# Nanobody mutations at the surface of phage tail protein E

A methionine near the N terminus of Paracoccaceae phage tail protein E lies against CDR3 of the starting nanobody, touching leucine, phenylalanine and aspartate residues. The neighbouring target helices face CDR1 and CDR2. Nothing here has been assayed: all structures and effects on binding are model predictions.

Target: MAKMNTIQLADPLKTDSGKPITELEIMKPTSGALRGLQLAMLQAQDVNQLAKLLPRITRPALTSDQVWELDPADLAAIANRVSLFFMTRDQLAMIQIEHQPG

Starting nanobody: EVQLVESGGGVVQPGGSLRLSCAASGSISDIIAMAWYRQAPGKQRELVALISGSGKIKSADSVKGRFTISRVNAKDTVYLQMNSLRPEDTALYYCYMLNLGEGFFYDYWGQGTLVTVSS

A model of the two together, with the target as the first chain:
Amino acid sequence: MAKMNTIQLADPLKTDSGKPITELEIMKPTSGALRGLQLAMLQAQDVNQLAKLLPRITRPALTSDQVWELDPADLAAIANRVSLFFMTRDQLAMIQIEHQPG
Amino acid sequence: EVQLVESGGGVVQPGGSLRLSCAASGSISDIIAMAWYRQAPGKQRELVALISGSGKIKSADSVKGRFTISRVNAKDTVYLQMNSLRPEDTALYYCYMLNLGEGFFYDYWGQGTLVTVSS
């Protein structure tokens, strides 16, 4: 079984436990997870909106401080993955199939 | 878990036809797409044809008019009808499925079925 929701962090996050976070699973947001957020800004990859969303949909669950500590390239990769959840099923099918995995 | 089993590969002469089948089994949930990919020796894996959960179809330009993807909804089975085969179609053909389950995307690959087009 393969999960397309997992992102490997190029720059692992430090934790108080000492074991760094090296990968994240990003879940499809429920309507509840979007509460208080602006869909248009999330679809535009607004960093402030993403920083509020990611703690609600990541495994392990990130803190707000950890989101702001992400390497910019890792944040961009995460933002691109989140944008897939706002596509229709047919759009997602066509984009994912045409895009060769890296 | 989902398992994909391809069948129908073989050796055929140029101009011939083959039909590939892919049967999906297991805990099949919200199917986003099923597709056929192929990989010839020394080449990158490429999309051949795709059918979405709603039945929307896309095919590679190199196979349009010759290959047709179809799906039997009751069986979770996809077919690839391959007509007017050329030596360039020789490749290992893979079945692919993309699902959404419990907030996660899952992709699955079959083991592949070999198609050889030679005189």

Numbering is sequential along each chain and follows no antibody scheme. Mutations are always in the nanobody. Each mutant is made from, and compared with, the baseline, meaning the best design so far. Mutations come in groups, so their individual roles are inferences.

## 1. I32R and Y106W

In CDR1, I32 rests against target R89, L92 and A93, while Y106 in CDR3 touches target M1 and K3. Versus the baseline, the mutant is predicted to bind worse and is dropped. No reliable pose emerges. An arginine beside target R89 may introduce repulsion where isoleucine offers a nonpolar surface.

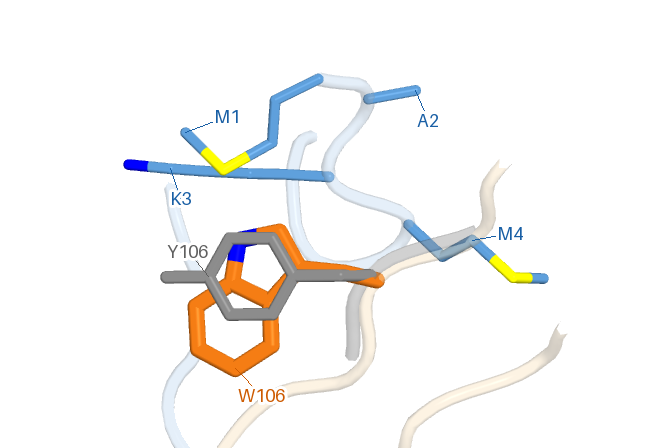
Y106W overlaid on the earlier design's pose near target M1, A2, K3 and M4, with the old side chain gray, the new one orange and target residues blue. In every panel, a dashed line is a polar contact in that particular model; the text follows the consensus of the predictions, so the two can differ.

## 2. D30N, L98G and F105H

CDR1 D30 forms a salt bridge with target R89. In CDR3, L98 touches target M4 and Q96, and F105 nestles among M4, L84, F85 and L92. Incorporating these mutations is expected to reduce affinity, so the baseline stays. The complex cannot be modelled with confidence. Removing a charge pair and nonpolar packing together is a plausible cause.

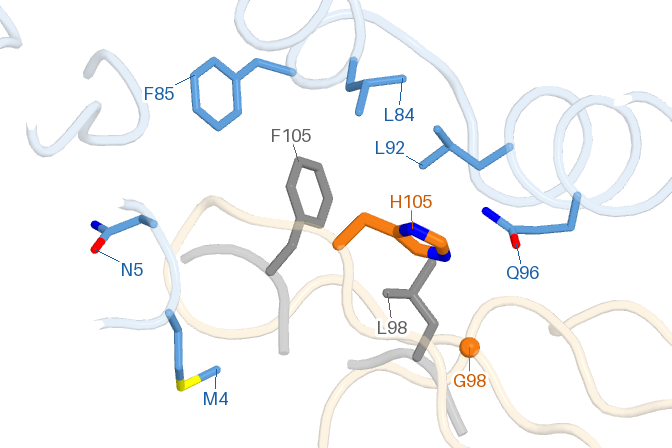
F105H and L98G with target M4, N5, L84, F85, L92 and Q96.

## 3. A33S, K56T and E102S

A33 in CDR1 contacts target A93, K56 in CDR2 contacts M94, and E102 in CDR3 grazes M27. The predicted consequence for complex formation is little or no difference, and the baseline is kept. S33 and T56 preserve the old contacts, T56 adds a hydrogen bond to target D90, and S102 has no stable partner. Small polar residues seem tolerated in this combination.

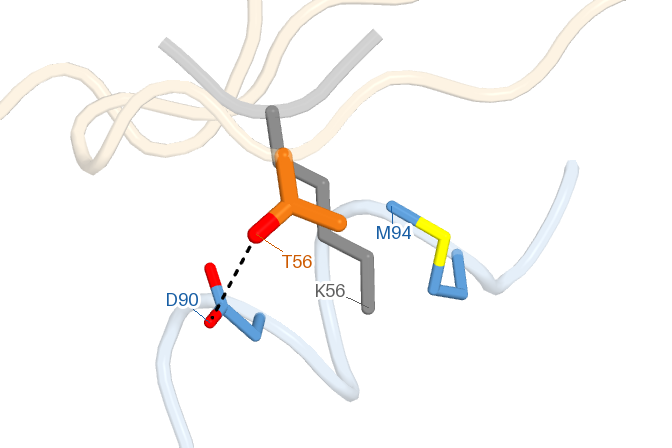
K56T beside target D90 and M94.

## 4. S52T, G103Y and Y106K

CDR2 S52 hydrogen-bonds to target D90. CDR3 G103 makes backbone hydrogen bonds with target N5 and K28, and Y106 touches M1 and K3. Modelled engagement of the target intensifies greatly, and this mutant becomes the baseline.

T52 keeps its hydrogen bond and now also packs against target D90 and A93. Y103 retains the K28 backbone bond and lays its ring against M27 and T30, while K106 only brushes A2. The backbone of F105 switches partner from target M4 to A2. The added methyl and ring probably bury more surface while preserving key hydrogen bonds.

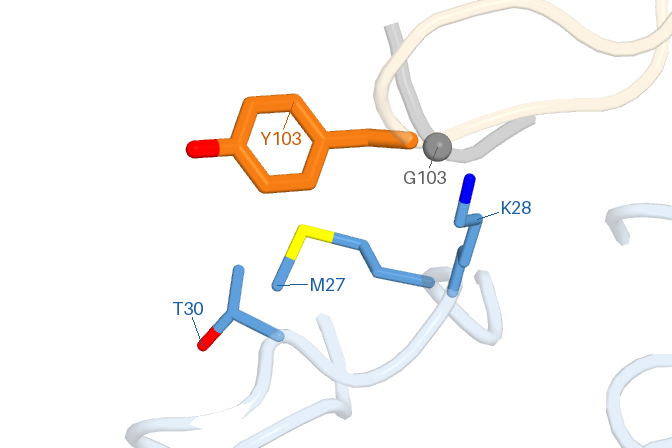
G103Y with target M27, K28 and T30.

## 5. L100Y, F104W and F105N

Within CDR3, L100 leans on target K28, F104 covers M1, N5, E25, M27 and R59, and F105 sits in the hydrophobic patch of M4, L84, F85 and L92. Versus the baseline, predicted binding is far worse, and the mutant is discarded. It has no dependable pose. Asparagine is probably a poor match for that patch, and the larger neighbours may crowd the loop.

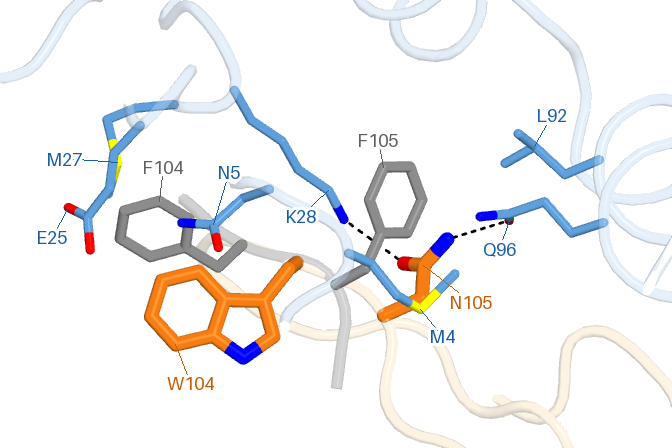
F105N and F104W with target M4, N5, E25, M27, K28, L92 and Q96.

## 6. D30E and L98F

D30 pairs with target R89, and L98 now touches only M4. Incorporating both mutations is expected to boost affinity, and both are carried forward. E30 maintains the salt bridge. F98 spans target M4 and Q96, and nanobody Y96 gains a hydrogen bond to target Q96. The ring likely fills this space more completely, although the longer acid may also contribute.

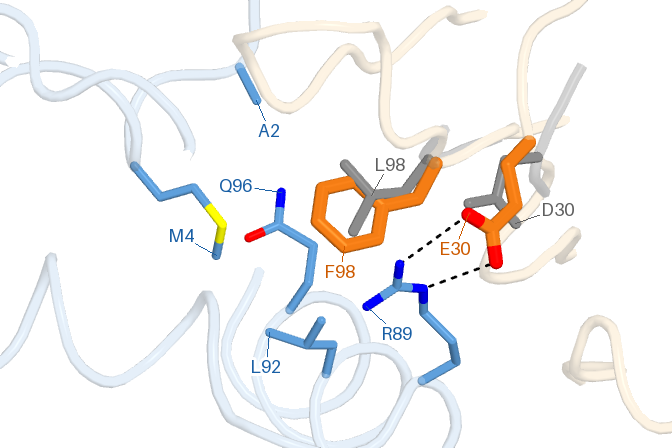
L98F and D30E with target A2, M4, R89, L92 and Q96.

## 7. F98R and F104G

F98 packs against target M4 and Q96, and F104 against the stretch including N5, E25 and M27. The computed consequence for complex formation is a large loss, leaving the baseline unchanged. The nanobody shifts: R98 hydrogen-bonds to the backbone of target L92 and I95, and G104 scarcely reaches L84. These polar bonds apparently cannot replace the lost aromatic packing.

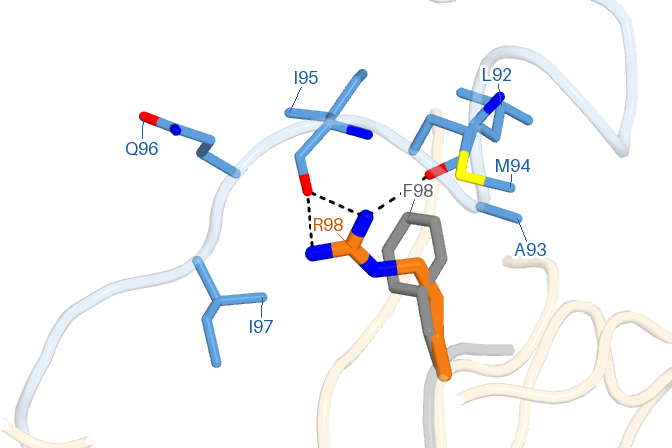
F98R, with the old binder overlaid on the new pose, near target L92, A93, M94, I95, Q96 and I97.

## 8. G101Q, F104Y and F105W

CDR3 G101 skims target K28, while F104 lies across N5, E25 and M27 and F105 occupies the patch around M4. Predicted engagement wanes sharply, and the mutant is set aside. No trustworthy pose is found. Both rings remain aromatic, so their exact size and polarity may matter, or the loop may need glycine's flexibility at 101.

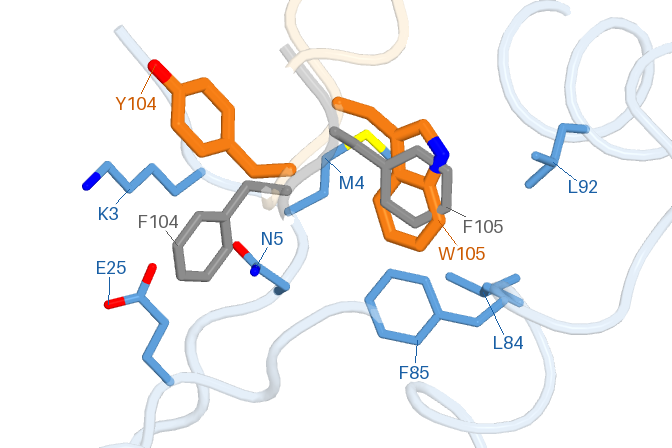
F105W and F104Y with target K3, M4, N5, E25, L84, F85 and L92.

## 9. E30D, K56T and F98L

E30 forms a salt bridge with target R89, K56 now forms one with D90, and F98 contacts M4 and Q96. Versus the baseline, this mutant is predicted to bind worse and is not retained. D30 keeps its bridge with less packing, T56 trades its bridge for a hydrogen bond, and L98 loses target Q96. The result fits a reversal of mutant 6, though K56T may share responsibility.

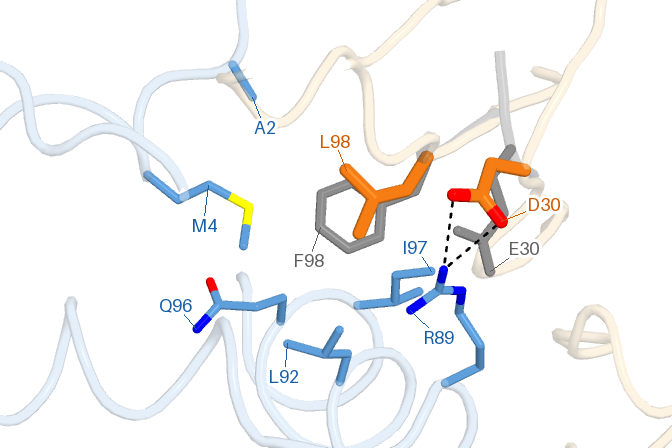
F98L and E30D with target A2, M4, R89, L92, Q96 and I97.

## 10. G53S, N99T and K106Y

CDR2 G53 and CDR3 N99 have no persistent target contacts, and K106 brushes target A2. Incorporating these mutations is predicted to raise affinity, making this the new baseline. The restored Y106 packs against target M1, S53 grazes R89, and T99 still has no steady partner. Nanobody D107 gains a hydrogen bond to target Q96. Tyrosine against methionine is the most direct explanation, but the other mutations could help shape the loops.

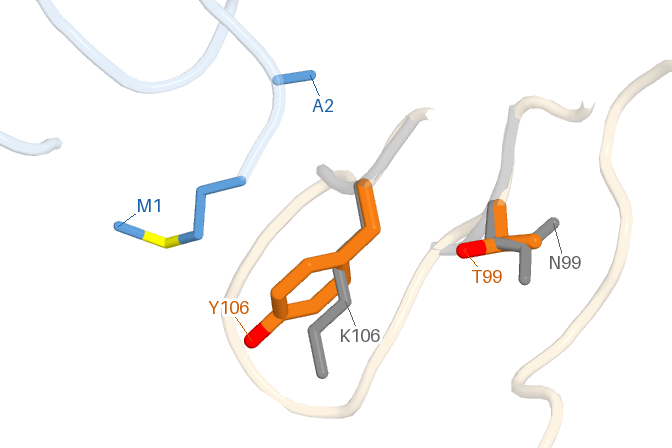
K106Y and N99T with target M1 and A2.

## 11. S53T, Y96L and F98L

S53 lies just within reach of target R89. Y96, at the base of CDR3, hydrogen-bonds to target Q96 and Q100, and F98 touches M4, L92 and Q96. The modelled consequence for complex formation is a large loss, so the baseline stands. The pose is uncertain. Leucine cannot make tyrosine's side-chain hydrogen bonds, and shrinking both rings may leave a gap.

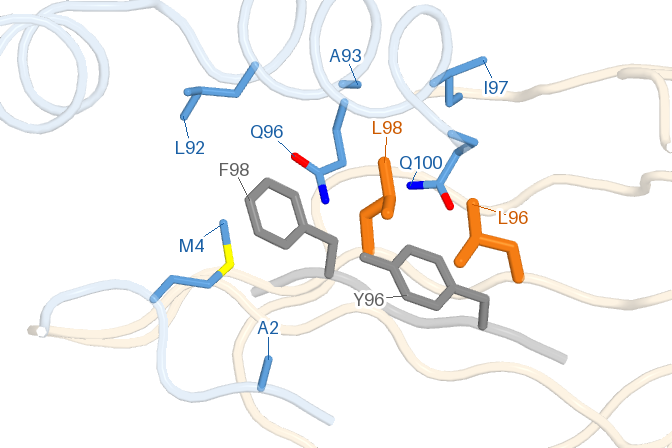
F98L and Y96L with target A2, M4, L92, A93, Q96, I97 and Q100.

## 12. S53G, F105W and Y106A

S53 grazes target R89, F105 packs against M4, N5, F85 and L92, and Y106 meets M1. Computed engagement weakens greatly, and the mutations are rejected. G53 loses touch with the target, yet W105 still occupies the patch and A106 still reaches target M1. The backbone bond at 105 moves from target A2 to M4, and F104 loses R59. Tryptophan may displace the loop, but the contacts do not fully explain so large a drop.

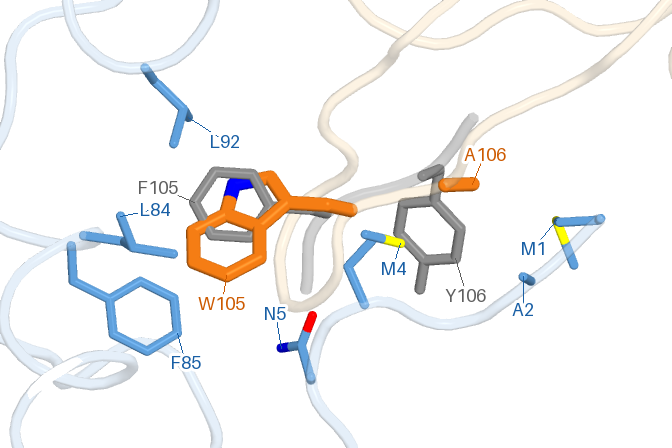
F105W and Y106A with target M1, A2, M4, N5, L84, F85 and L92.

## 13. K58F, F105Y and D107T

CDR2 K58 rests on target M94 and F105 fills the patch around M4. CDR3 D107 touches target A2 and hydrogen-bonds to Q96. Versus the baseline, the mutant is expected to bind far worse and is dropped.

F58 contacts target M94 and I97, Y105 hydrogen-bonds to the L84 backbone, and T107 bonds to the A2 backbone but loses Q96. Nanobody T52 also loses its bond to target D90. Accommodating the tyrosine hydroxyl may unsettle the loop, and losing the aspartate could add to the cost.

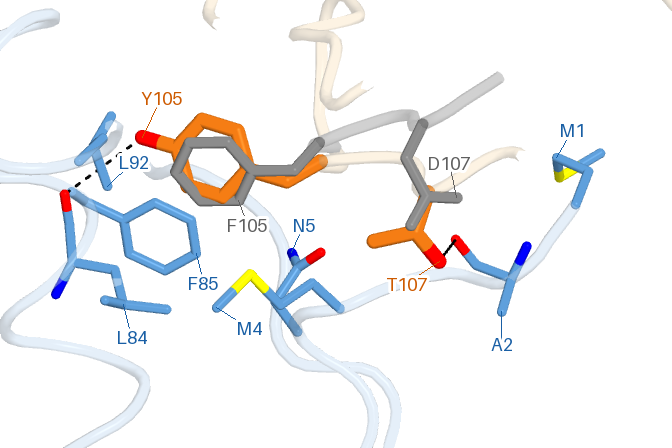
F105Y and D107T with target M1, A2, M4, N5, L84, F85 and L92.

## 14. K56S, F98L and Y103G

K56 touches target D90 and M94, F98 touches M4, L92 and Q96, and Y103 covers M27 and T30. Incorporating these mutations is predicted to reduce affinity greatly, and none is kept. S56 hydrogen-bonds to target D90, L98 retains only Q96, and G103 makes just a backbone bond to N5. Loss of the rings introduced in mutants 4 and 6 is the likely reason.

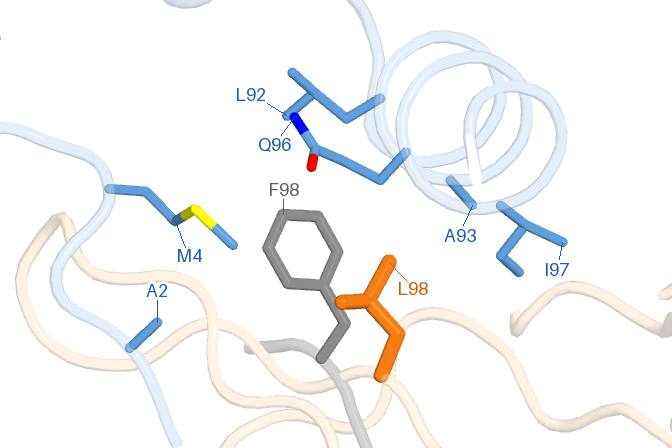
F98L with target A2, M4, L92, A93, Q96 and I97.

## 15. Y103V and F105I

Y103 packs against target M27 and T30, and F105 against M4, N5, F85 and L92. The predicted consequence for complex formation is a large loss, and the baseline remains. No convincing pose is obtained. Both replacements are hydrophobic but shorter and β-branched, suggesting that hydrophobicity alone cannot substitute for a flat ring's reach.

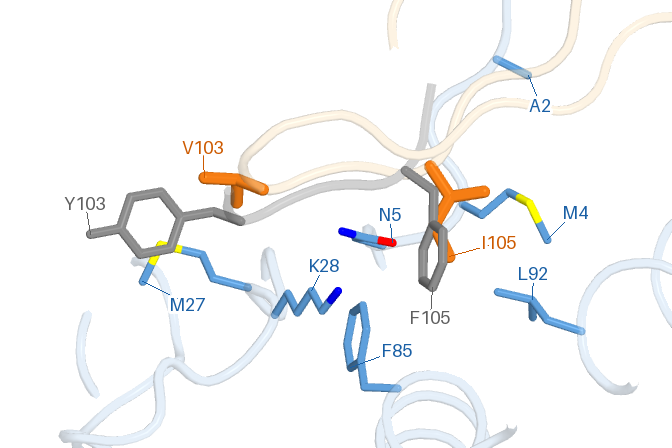
F105I and Y103V with target A2, M4, N5, M27, K28, F85 and L92.

## 16. E30W, I32R and L50F

E30 pairs with target R89, I32 rests against R89, L92 and A93, and CDR2 L50 contacts M94 and I97. Modelled engagement falls steeply, and the mutant is discarded. Its placement on the target is unresolved. Removing the acid while adding an arginine probably makes the approach to target R89 unfavorable, and F50 may crowd the helix.

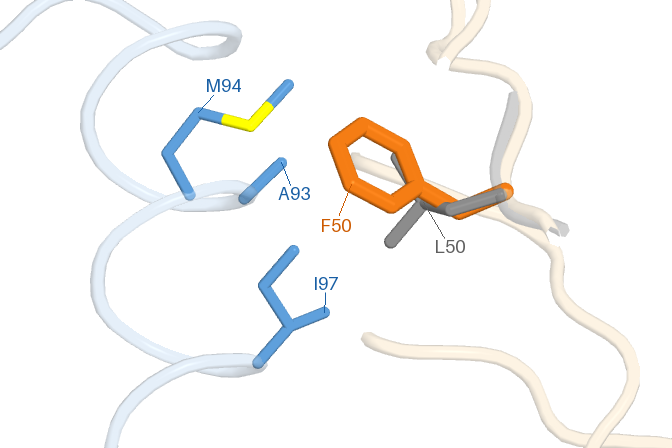
L50F overlaid on the earlier design's pose near target A93, M94 and I97.

## The resulting design

Mutant 10 is the best overall, with a confidently modelled interface and far better predicted binding than the start. It carries D30E, S52T, G53S, L98F, N99T and G103Y, with Y106 restored.

Final nanobody: EVQLVESGGGVVQPGGSLRLSCAASGSISEIIAMAWYRQAPGKQRELVALITSSGKIKSADSVKGRFTISRVNAKDTVYLQMNSLRPEDTALYYCYMFTLGEYFFYDYWGQGTLVTVSS

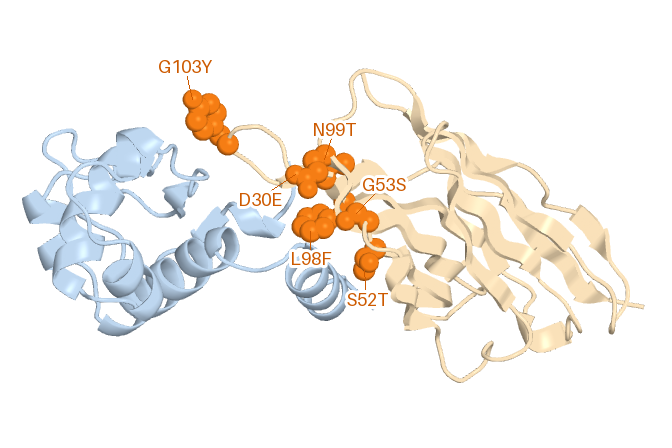
The whole final complex, with the target pale blue, the nanobody pale orange and side chains differing from the start as orange spheres.

## What the target wants

The predictions favor an aromatic CDR3. Phenylalanine at 105 fits target M4, F85 and L92 while its backbone bonds to A2 and N5. F98 covers target M4, L92 and Q96, Y103 covers M27 and T30, F104 spans N5, E25 and M27, and Y106 meets M1. Nanobody Y96 and D107 supply hydrogen bonds to target Q96.

Along the helix, the models favor an acid at 30 opposite target R89, hydroxyls at 52 and 54 for D90, and aliphatic residues at 32, 47 and 50 against the surface running from L92 to I97.

They disfavor arginine at 32, loss of the acid at 30, and smaller side chains at 98 or 103. Every mutant replacing F104 or F105 is also predicted to bind worse, even with another aromatic, although none changes either residue alone.